An antibody Fv against a DUF7662 domain

An arginine on one of the target's helices was the most distinctive residue of this site, lying among aromatic side chains from both antibody chains. The target was a DUF7662 domain-containing protein from Alphaproteobacteria, of which the sequence may cover only one domain. All structures and outcomes were computed rather than measured, with effects on binding judged from predicted complexes.

Target sequence: MSKYSELSFHLARLDTSVWTASFDEISHILGFPLPSSAYNYPAWWANQTGVGHTQSLAWQSAGWKTTDLDLKGQRVTFRYCGGEESNLDKVPEPAAKPPSLTIAEAKAGLAQLFGVREDQIEITIRA

Starting Fv: VH: EVHLVESGGGLVQPGRSLRLSCAASGFTFSKRYMHWVRQAPGKGLEWVSDILPLSGVVGYADSVKGRFTVSRDNAKNSLYLQMNSLRGEDTAIYYCAKDAQRRNGPSGFAMGVWGQGTTVTVSS VL: DIQMTQSPILLSASVGDRVTITCRASQSIKKYLNWYQQRTNGSPRLLIYAASKLQSGVPSRFSGSGSGTDFTLTINSLQPDDEADYYCQQYEQPNSLTFGAGTRLEIK

In silico complex, binder last:
Amino acid sequence: MSKYSELSFHLARLDTSVWTASFDEISHILGFPLPSSAYNYPAWWANQTGVGHTQSLAWQSAGWKTTDLDLKGQRVTFRYCGGEESNLDKVPEPAAKPPSLTIAEAKAGLAQLFGVREDQIEITIRA
Amino acid sequence: EVHLVESGGGLVQPGRSLRLSCAASGFTFSKRYMHWVRQAPGKGLEWVSDILPLSGVVGYADSVKGRFTVSRDNAKNSLYLQMNSLRGEDTAIYYCAKDAQRRNGPSGFAMGVWGQGTTVTVSS
Amino acid sequence: DIQMTQSPILLSASVGDRVTITCRASQSIKKYLNWYQQRTNGSPRLLIYAASKLQSGVPSRFSGSGSGTDFTLTINSLQPDDEADYYCQQYEQPNSLTFGAGTRLEIK
Repeated sequence: MSKYSELSFHLARLDTSVWTASFDEISHILGFPLPSSAYNYPAWWANQTGVGHTQSLAWQSAGWKTTDLDLKGQRVTFRYCGGEESNLDKVPEPAAKPPSLTIAEAKAGLAQLFGVREDQIEITIRA
Repeated sequence: EVHLVESGGGLVQPGRSLRLSCAASGFTFSKRYMHWVRQAPGKGLEWVSDILPLSGVVGYADSVKGRFTVSRDNAKNSLYLQMNSLRGEDTAIYYCAKDAQRRNGPSGFAMGVWGQGTTVTVSS
Repeated sequence: DIQMTQSPILLSASVGDRVTITCRASQSIKKYLNWYQQRTNGSPRLLIYAASKLQSGVPSRFSGSGSGTDFTLTINSLQPDDEADYYCQQYEQPNSLTFGAGTRLEIK
């Protein structure tokens, strides 16, 4: 783990998709001061990958990217990039029903899957 | 539809090893925070381990630290738990869980989808 | 580690009732608390995250409140399918997640 892993965990806890943080706030979360490069060079905050970019790998490993930088104001904006639009409204249901299906429920599900009417489906049980 | 299917449970003797797998489908696995949680017979839930989406950033419960290793293979949509030096107190149903996927942030430590579990029994 | 204490351990109520389950943390966890439901022989299901935010697809009769050390799960207009065990879980310490011991809700 890099020394920036506490930033990874902080980002992972957020329930927002945008977080604008001061450099001081980030230093507090990390428990140590940011290097001088963070205060002087925009490239330090870039979403680079590969060896030597441990700070950017920390926020990117949590699914976040930097999007806006204000060096003079000593603030940076993180945006969460890990959301899946197609799965956001689905709720995993615990087994609310018994572990069995009725024949009608089975036919309805198969009809939807295959794009046919329920009366076109015949279920045979062989014991 | 989101599915998590655990496998690899069984009966093992103390001191032995076991590797659990969790096969994931119906979502972009590489973007999800993943967890292992266990439940001893007749007991409550106990968090075991987690792993962040894109890296080796991992966490472990103190009770398993040094013995268990979590890993993921994003190309195979799979989560793993290597369990070494097993003890009687590791006997439990082991659940694989993914984060609560939301548009408004990662919610990475909220376990939104759970598998059915795989049973590990550690007994002489 | 942060210890999570749930009460009551066992709760019996009737369909239509309003029930309340509490969870107390041994130190402040701010709003970093989740609630889960687990029906008999079932897997856990997330209900509430961040103390008060309703998970997608969970009925609005479930609600959560609290911050700091004291948290409450409320179920309005209890339904038969709400018979389950309920767990709180803190994530103030991401490297040391802990659950409460659970509350069993039985329907009369």

Heavy- and light-chain residues carry the prefixes H: and L:, and target residues carry none. Numbering is sequential along each chain and follows no antibody scheme.

In the starting model that arginine, R13, lay against H:F109, L:Y32, L:Y91 and L:P94 and formed a salt bridge with L:E92. CDR-H3 ran along target residues A12 to S17, while CDR-H1 and CDR-H2 reached the helical residues S61 and A62. Each step made one change to the parent sequence, meaning the best design up to that point.

Step 1. In terms of binding the target, H:G112→Y presumably left the Fv on par with the parent sequence. Neither glycine nor tyrosine made steady contact from this CDR-H3 position, so the added ring apparently had nothing to engage. The glycine was retained.

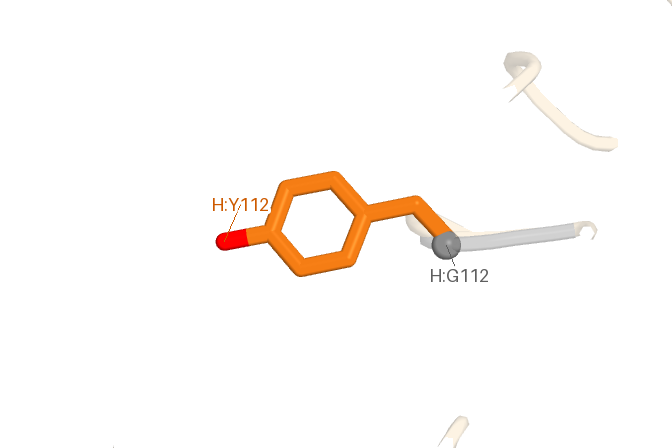
H:G112→Y, with the old binder laid onto the new pose and the old residue in gray and the new in orange; target residues, blue in close-ups, are too distant to be drawn. In every panel, a dashed line is a polar contact in that particular model; the text follows the consensus of the predictions, so the two can differ.

Step 2. Relative to the parent sequence, H:R103→K seemed to favor complex formation in the prediction, and it was carried forward. In CDR-H3, the arginine had grazed S17 and E85, and the lysine, also positively charged, only grazed S17 and G83. Elsewhere H:K31 gained a hydrogen bond to the backbone of C81, H:L52 moved from S8 to S61, and H:V58 replaced H:V57 against F9. The lysine's own contacts did not explain the gain, which may have come from these small rearrangements.

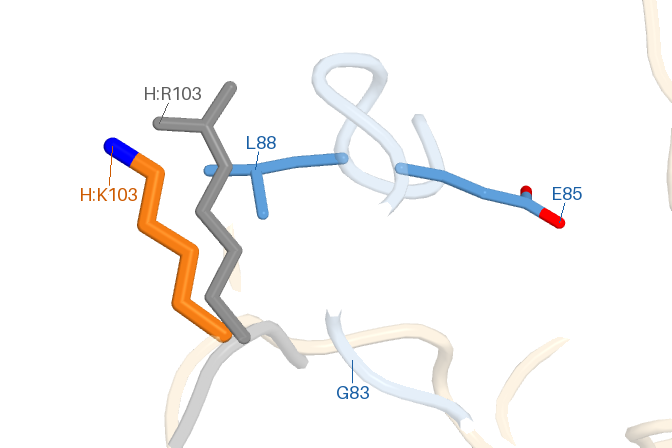
H:R103→K, shown with target residues G83, E85 and L88.

Step 3. With H:S107→L applied, predicted binding was reduced, and the serine stayed. The leucine preserved this CDR-H3 position's main-chain hydrogen bond with L14 and added packing against D15. However, the pose shifted, and although H:L54 reached Q60, H:K31 and H:R32 lost their hydrogen bonds to Y80 and the backbone of C81 and G82. A bulky nonpolar group probably suited the space beside the acidic D15 less well than a small hydroxyl.

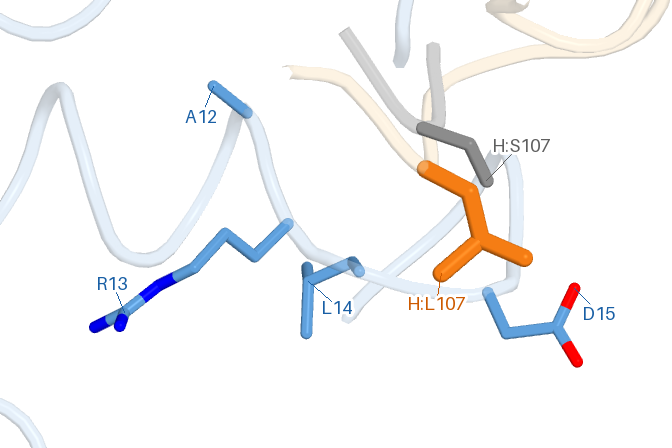
H:S107→L, shown with target residues A12, R13, L14 and D15.

Step 4. H:P53→L was predicted to make the Fv a better binder than the parent sequence, and it was adopted. The CDR-H2 proline had rested on A62, whereas the leucine packed against S61 and formed a main-chain hydrogen bond with it. Proline has no amide hydrogen and restricts the backbone, so its removal plausibly let the loop pair with the target. The adjacent H:L52 left S61 and settled on S8, F9 and A12, a largely nonpolar helical surface suited to leucine. H:K31 lost its contacts with C81 and G82.

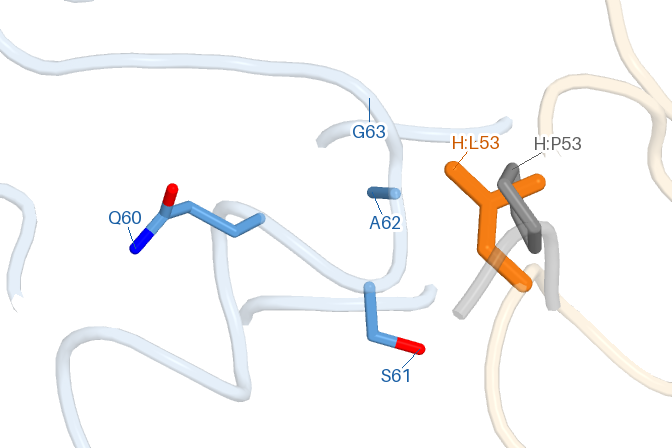
H:P53→L, shown with target residues Q60, S61, A62 and G63.

Step 5. H:V58→Q appeared to leave modelled complex formation unaffected and was not taken up. Valine and glutamine both merely brushed M1 and F9, which suggested that this edge of CDR-H2 was too loosely engaged for polarity to matter. A new contact between H:E1 and the target's P92, outside the main site, brought no evident benefit.

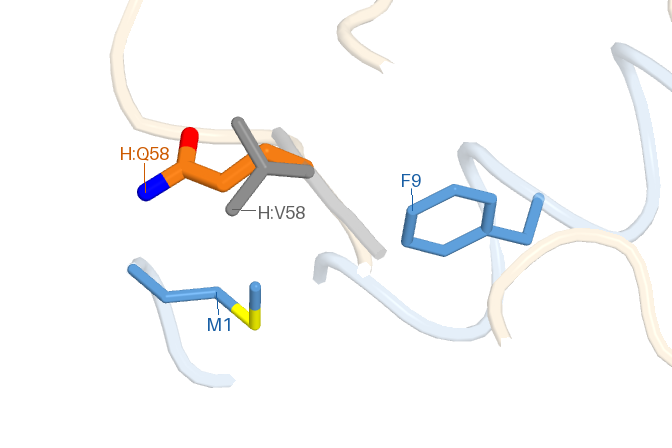
H:V58→Q, shown with target residues M1 and F9.

Step 6. With H:G105→R in place, predicted binding was enhanced, and the arginine entered the parent sequence. The CDR-H3 glycine had only skimmed Y80 and the loop from L14 to S17. Arginine packed along D15 and T16 and formed a salt bridge with D15, its long, positive side chain complementing the acidic loop. The pose also shifted: H:S107 gained a hydrogen bond to D15, H:L53 strengthened its backbone bonding to S61, and H:Q101 replaced H:R32 as a hydrogen-bond partner of Y80. The benefit may have reflected this wider adjustment as well as the charge pair.

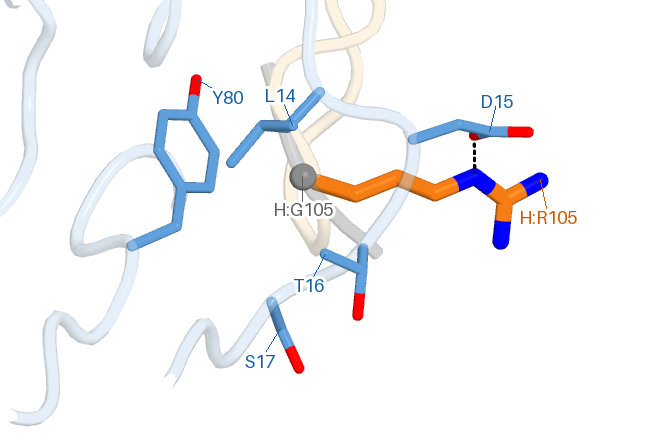
H:G105→R, shown with target residues L14, D15, T16, S17 and Y80.

Step 7. For binding the target, H:L53→I was predicted to be about equal to the parent sequence, which kept its leucine. Isoleucine preserved the packing and main-chain pairing with S61. The additional backbone hydrogen bond to S61 disappeared, while H:L52 gained contact with that residue. The branching of the side chain thus seemed to matter little.

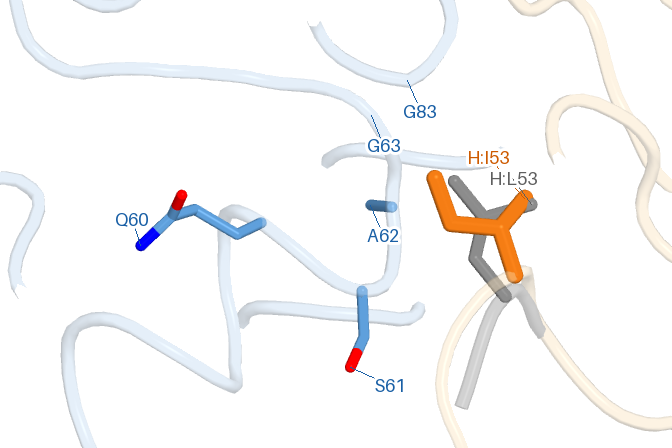
H:L53→I, shown with target residues Q60, S61, A62, G63 and G83.

Step 8. Compared with the parent sequence, H:G56→K seemed neither to favor nor to disfavor the modelled complex, and it was set aside. Like the glycine, the lysine lay at the fringe of M1 and S2 and found no acidic partner. This CDR-H2 position probably faced mostly solvent.

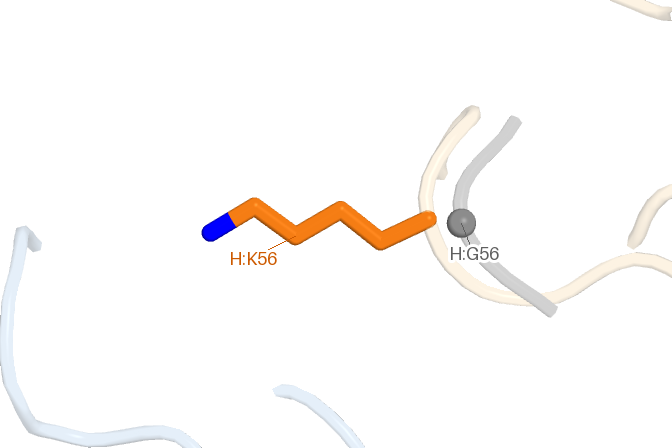
H:G56→K, with no target residue near enough to be drawn.

Step 9. With H:L53→P applied, predicted binding was greatly reduced, and the leucine remained. The restored proline lost the hydrogen bonds to S61 and scarcely reached it. H:L54 also lost its backbone bond to S61, H:V57 left S61 and H:L52 left F9. New packing of H:L52 on S61 and H:L54 on Q60 did not compensate. Taken with steps 4 and 7, this pointed to a need for a backbone free to pair with S61.

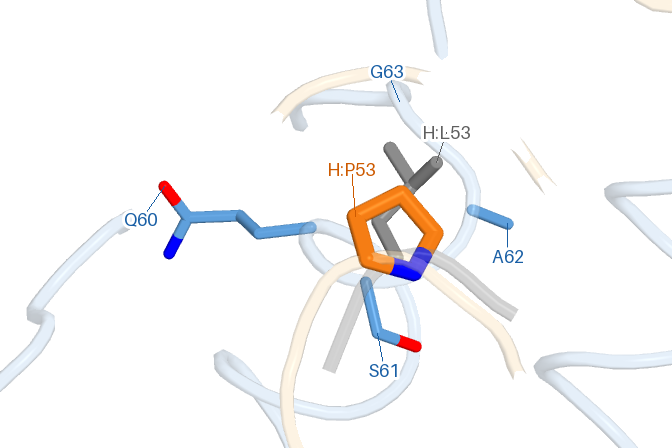
H:L53→P, shown with target residues Q60, S61, A62 and G63.

Step 10. H:Y33→D was predicted to make the Fv far inferior to the parent sequence as a binder, and it was discarded. The CDR-H1 tyrosine had packed on A12 and A62 and hydrogen-bonded to the backbone of A62, linking two helical segments. Aspartate made no steady contact, and the Fv adopted a different pose. A short, charged side chain presumably could neither cover the alanines nor reach that backbone, implying that the tyrosine helped set the orientation.

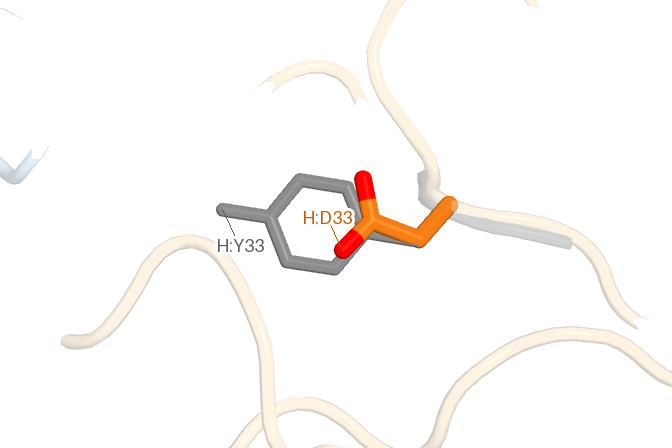
H:Y33→D, with the old binder laid onto the new pose and no target residue near enough to be drawn.

Step 11. Relative to the parent sequence, H:L54→P seemed to disfavor the predicted complex and was not kept. The leucine had packed on L57 and S61, with a backbone hydrogen bond to S61, whereas proline had no lasting contact. H:L52 also withdrew from S8, F9 and A12 and moved onto S61. As at the preceding position, proline probably distorted CDR-H2, although loss of the leucine side chain may have contributed.

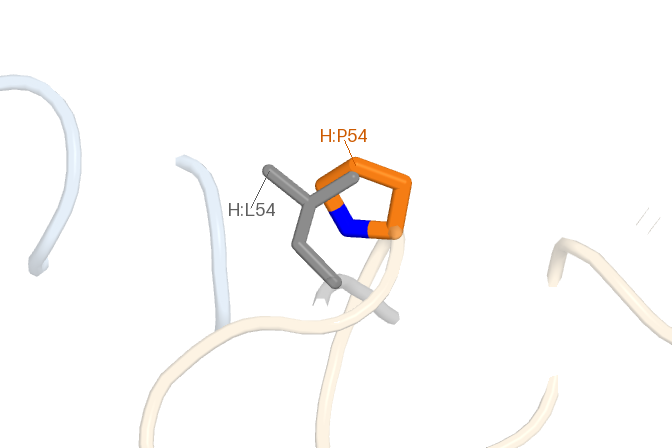
H:L54→P, with the old binder laid onto the new pose and no target residue near enough to be drawn.

Step 12. With H:N104→K, predicted binding was maintained, and the parent sequence stood. This CDR-H3 asparagine had paired with the backbone of T16 and S17 in the starting model, but by now it only grazed S17 and Y80. Lysine did the same, its charge finding no partner.

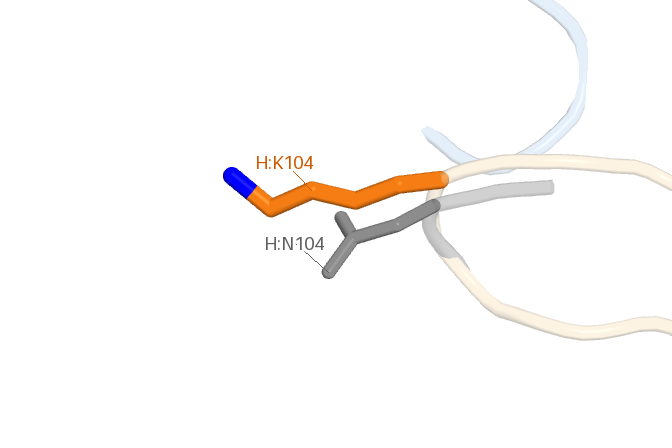
H:N104→K, with the old binder laid onto the new pose and no target residue near enough to be drawn.

Step 13. In terms of predicted binding, H:K103→R was level with the parent sequence, so the lysine was retained. By this stage the lysine packed on G83 and shared a main-chain hydrogen bond with it, whereas arginine packed on G82. H:S107 gained contacts with D15 and the backbone of R13, while L:K30 came near the like charge of R13. The H:R105 salt bridge, the H:Q101 bond to Y80 and the packing of H:P106 on L14 were lost. The advantage of lysine in step 2 therefore seemed to depend on context, and the salt bridge did not appear indispensable.

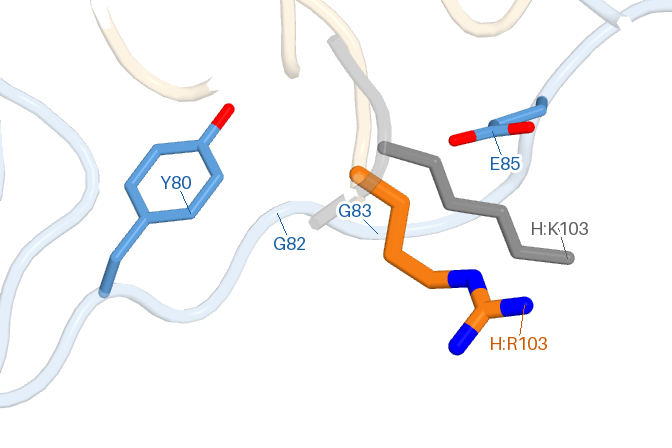
H:K103→R, with the old binder laid onto the new pose, shown with target residues Y80, G82, G83 and E85.

Step 14. H:V58→W seemed to weaken the modelled complex relative to the parent sequence, and the valine was kept. Tryptophan packed only on M1, as valine by now did. H:L52 lost A12 and A62, and H:R105 lost its salt bridge, while H:K31 reached G83 and H:R102 paired with E85. Since glutamine had been tolerated here, the bulk of the ring may have unsettled the neighboring packing.

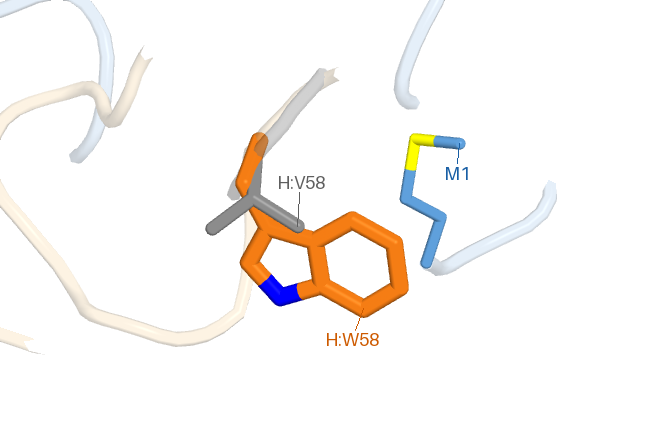
H:V58→W, with the old binder laid onto the new pose, shown with target residue M1.

The best design overall arose at step 6 and combined H:P53→L + H:R103→K + H:G105→R. It was predicted to bind far better than the starting Fv, with a confidently modelled interface.

Final Fv: VH: EVHLVESGGGLVQPGRSLRLSCAASGFTFSKRYMHWVRQAPGKGLEWVSDILLLSGVVGYADSVKGRFTVSRDNAKNSLYLQMNSLRGEDTAIYYCAKDAQRKNRPSGFAMGVWGQGTTVTVSS VL: DIQMTQSPILLSASVGDRVTITCRASQSIKKYLNWYQQRTNGSPRLLIYAASKLQSGVPSRFSGSGSGTDFTLTINSLQPDDEADYYCQQYEQPNSLTFGAGTRLEIK

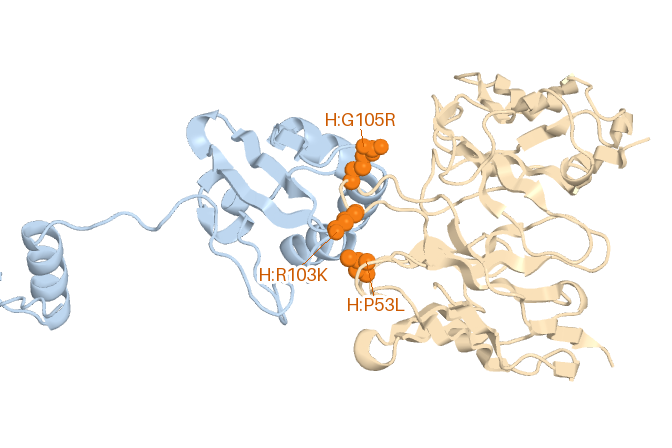
The whole final complex, with the target in pale blue, the binder in pale orange and the side chains that differ from the start as orange spheres.

Taken together, the predictions favored a tyrosine at H:33 spanning A12 and A62, and a leucine at H:52 covering S8, F9, A12 and A62. They favored aliphatic residues with backbones able to bond to S61: leucine or isoleucine at H:53, and leucine at H:54. Beside D15, they favored a long, positive side chain at H:105 and a small, polar one at H:107, while H:103 finally accepted either lysine or arginine. Other parts of the interface were never varied, including H:P106 against A12, L14, W64 and Y80, the aromatic residues around R13, and the salt bridge from L:K53 to D15. The changes at the loosely engaged H:56, H:104 and H:112 gained nothing. The models argued against proline at H:53 or H:54, aspartate at H:33, and bulky replacements such as leucine at H:107 or tryptophan at H:58.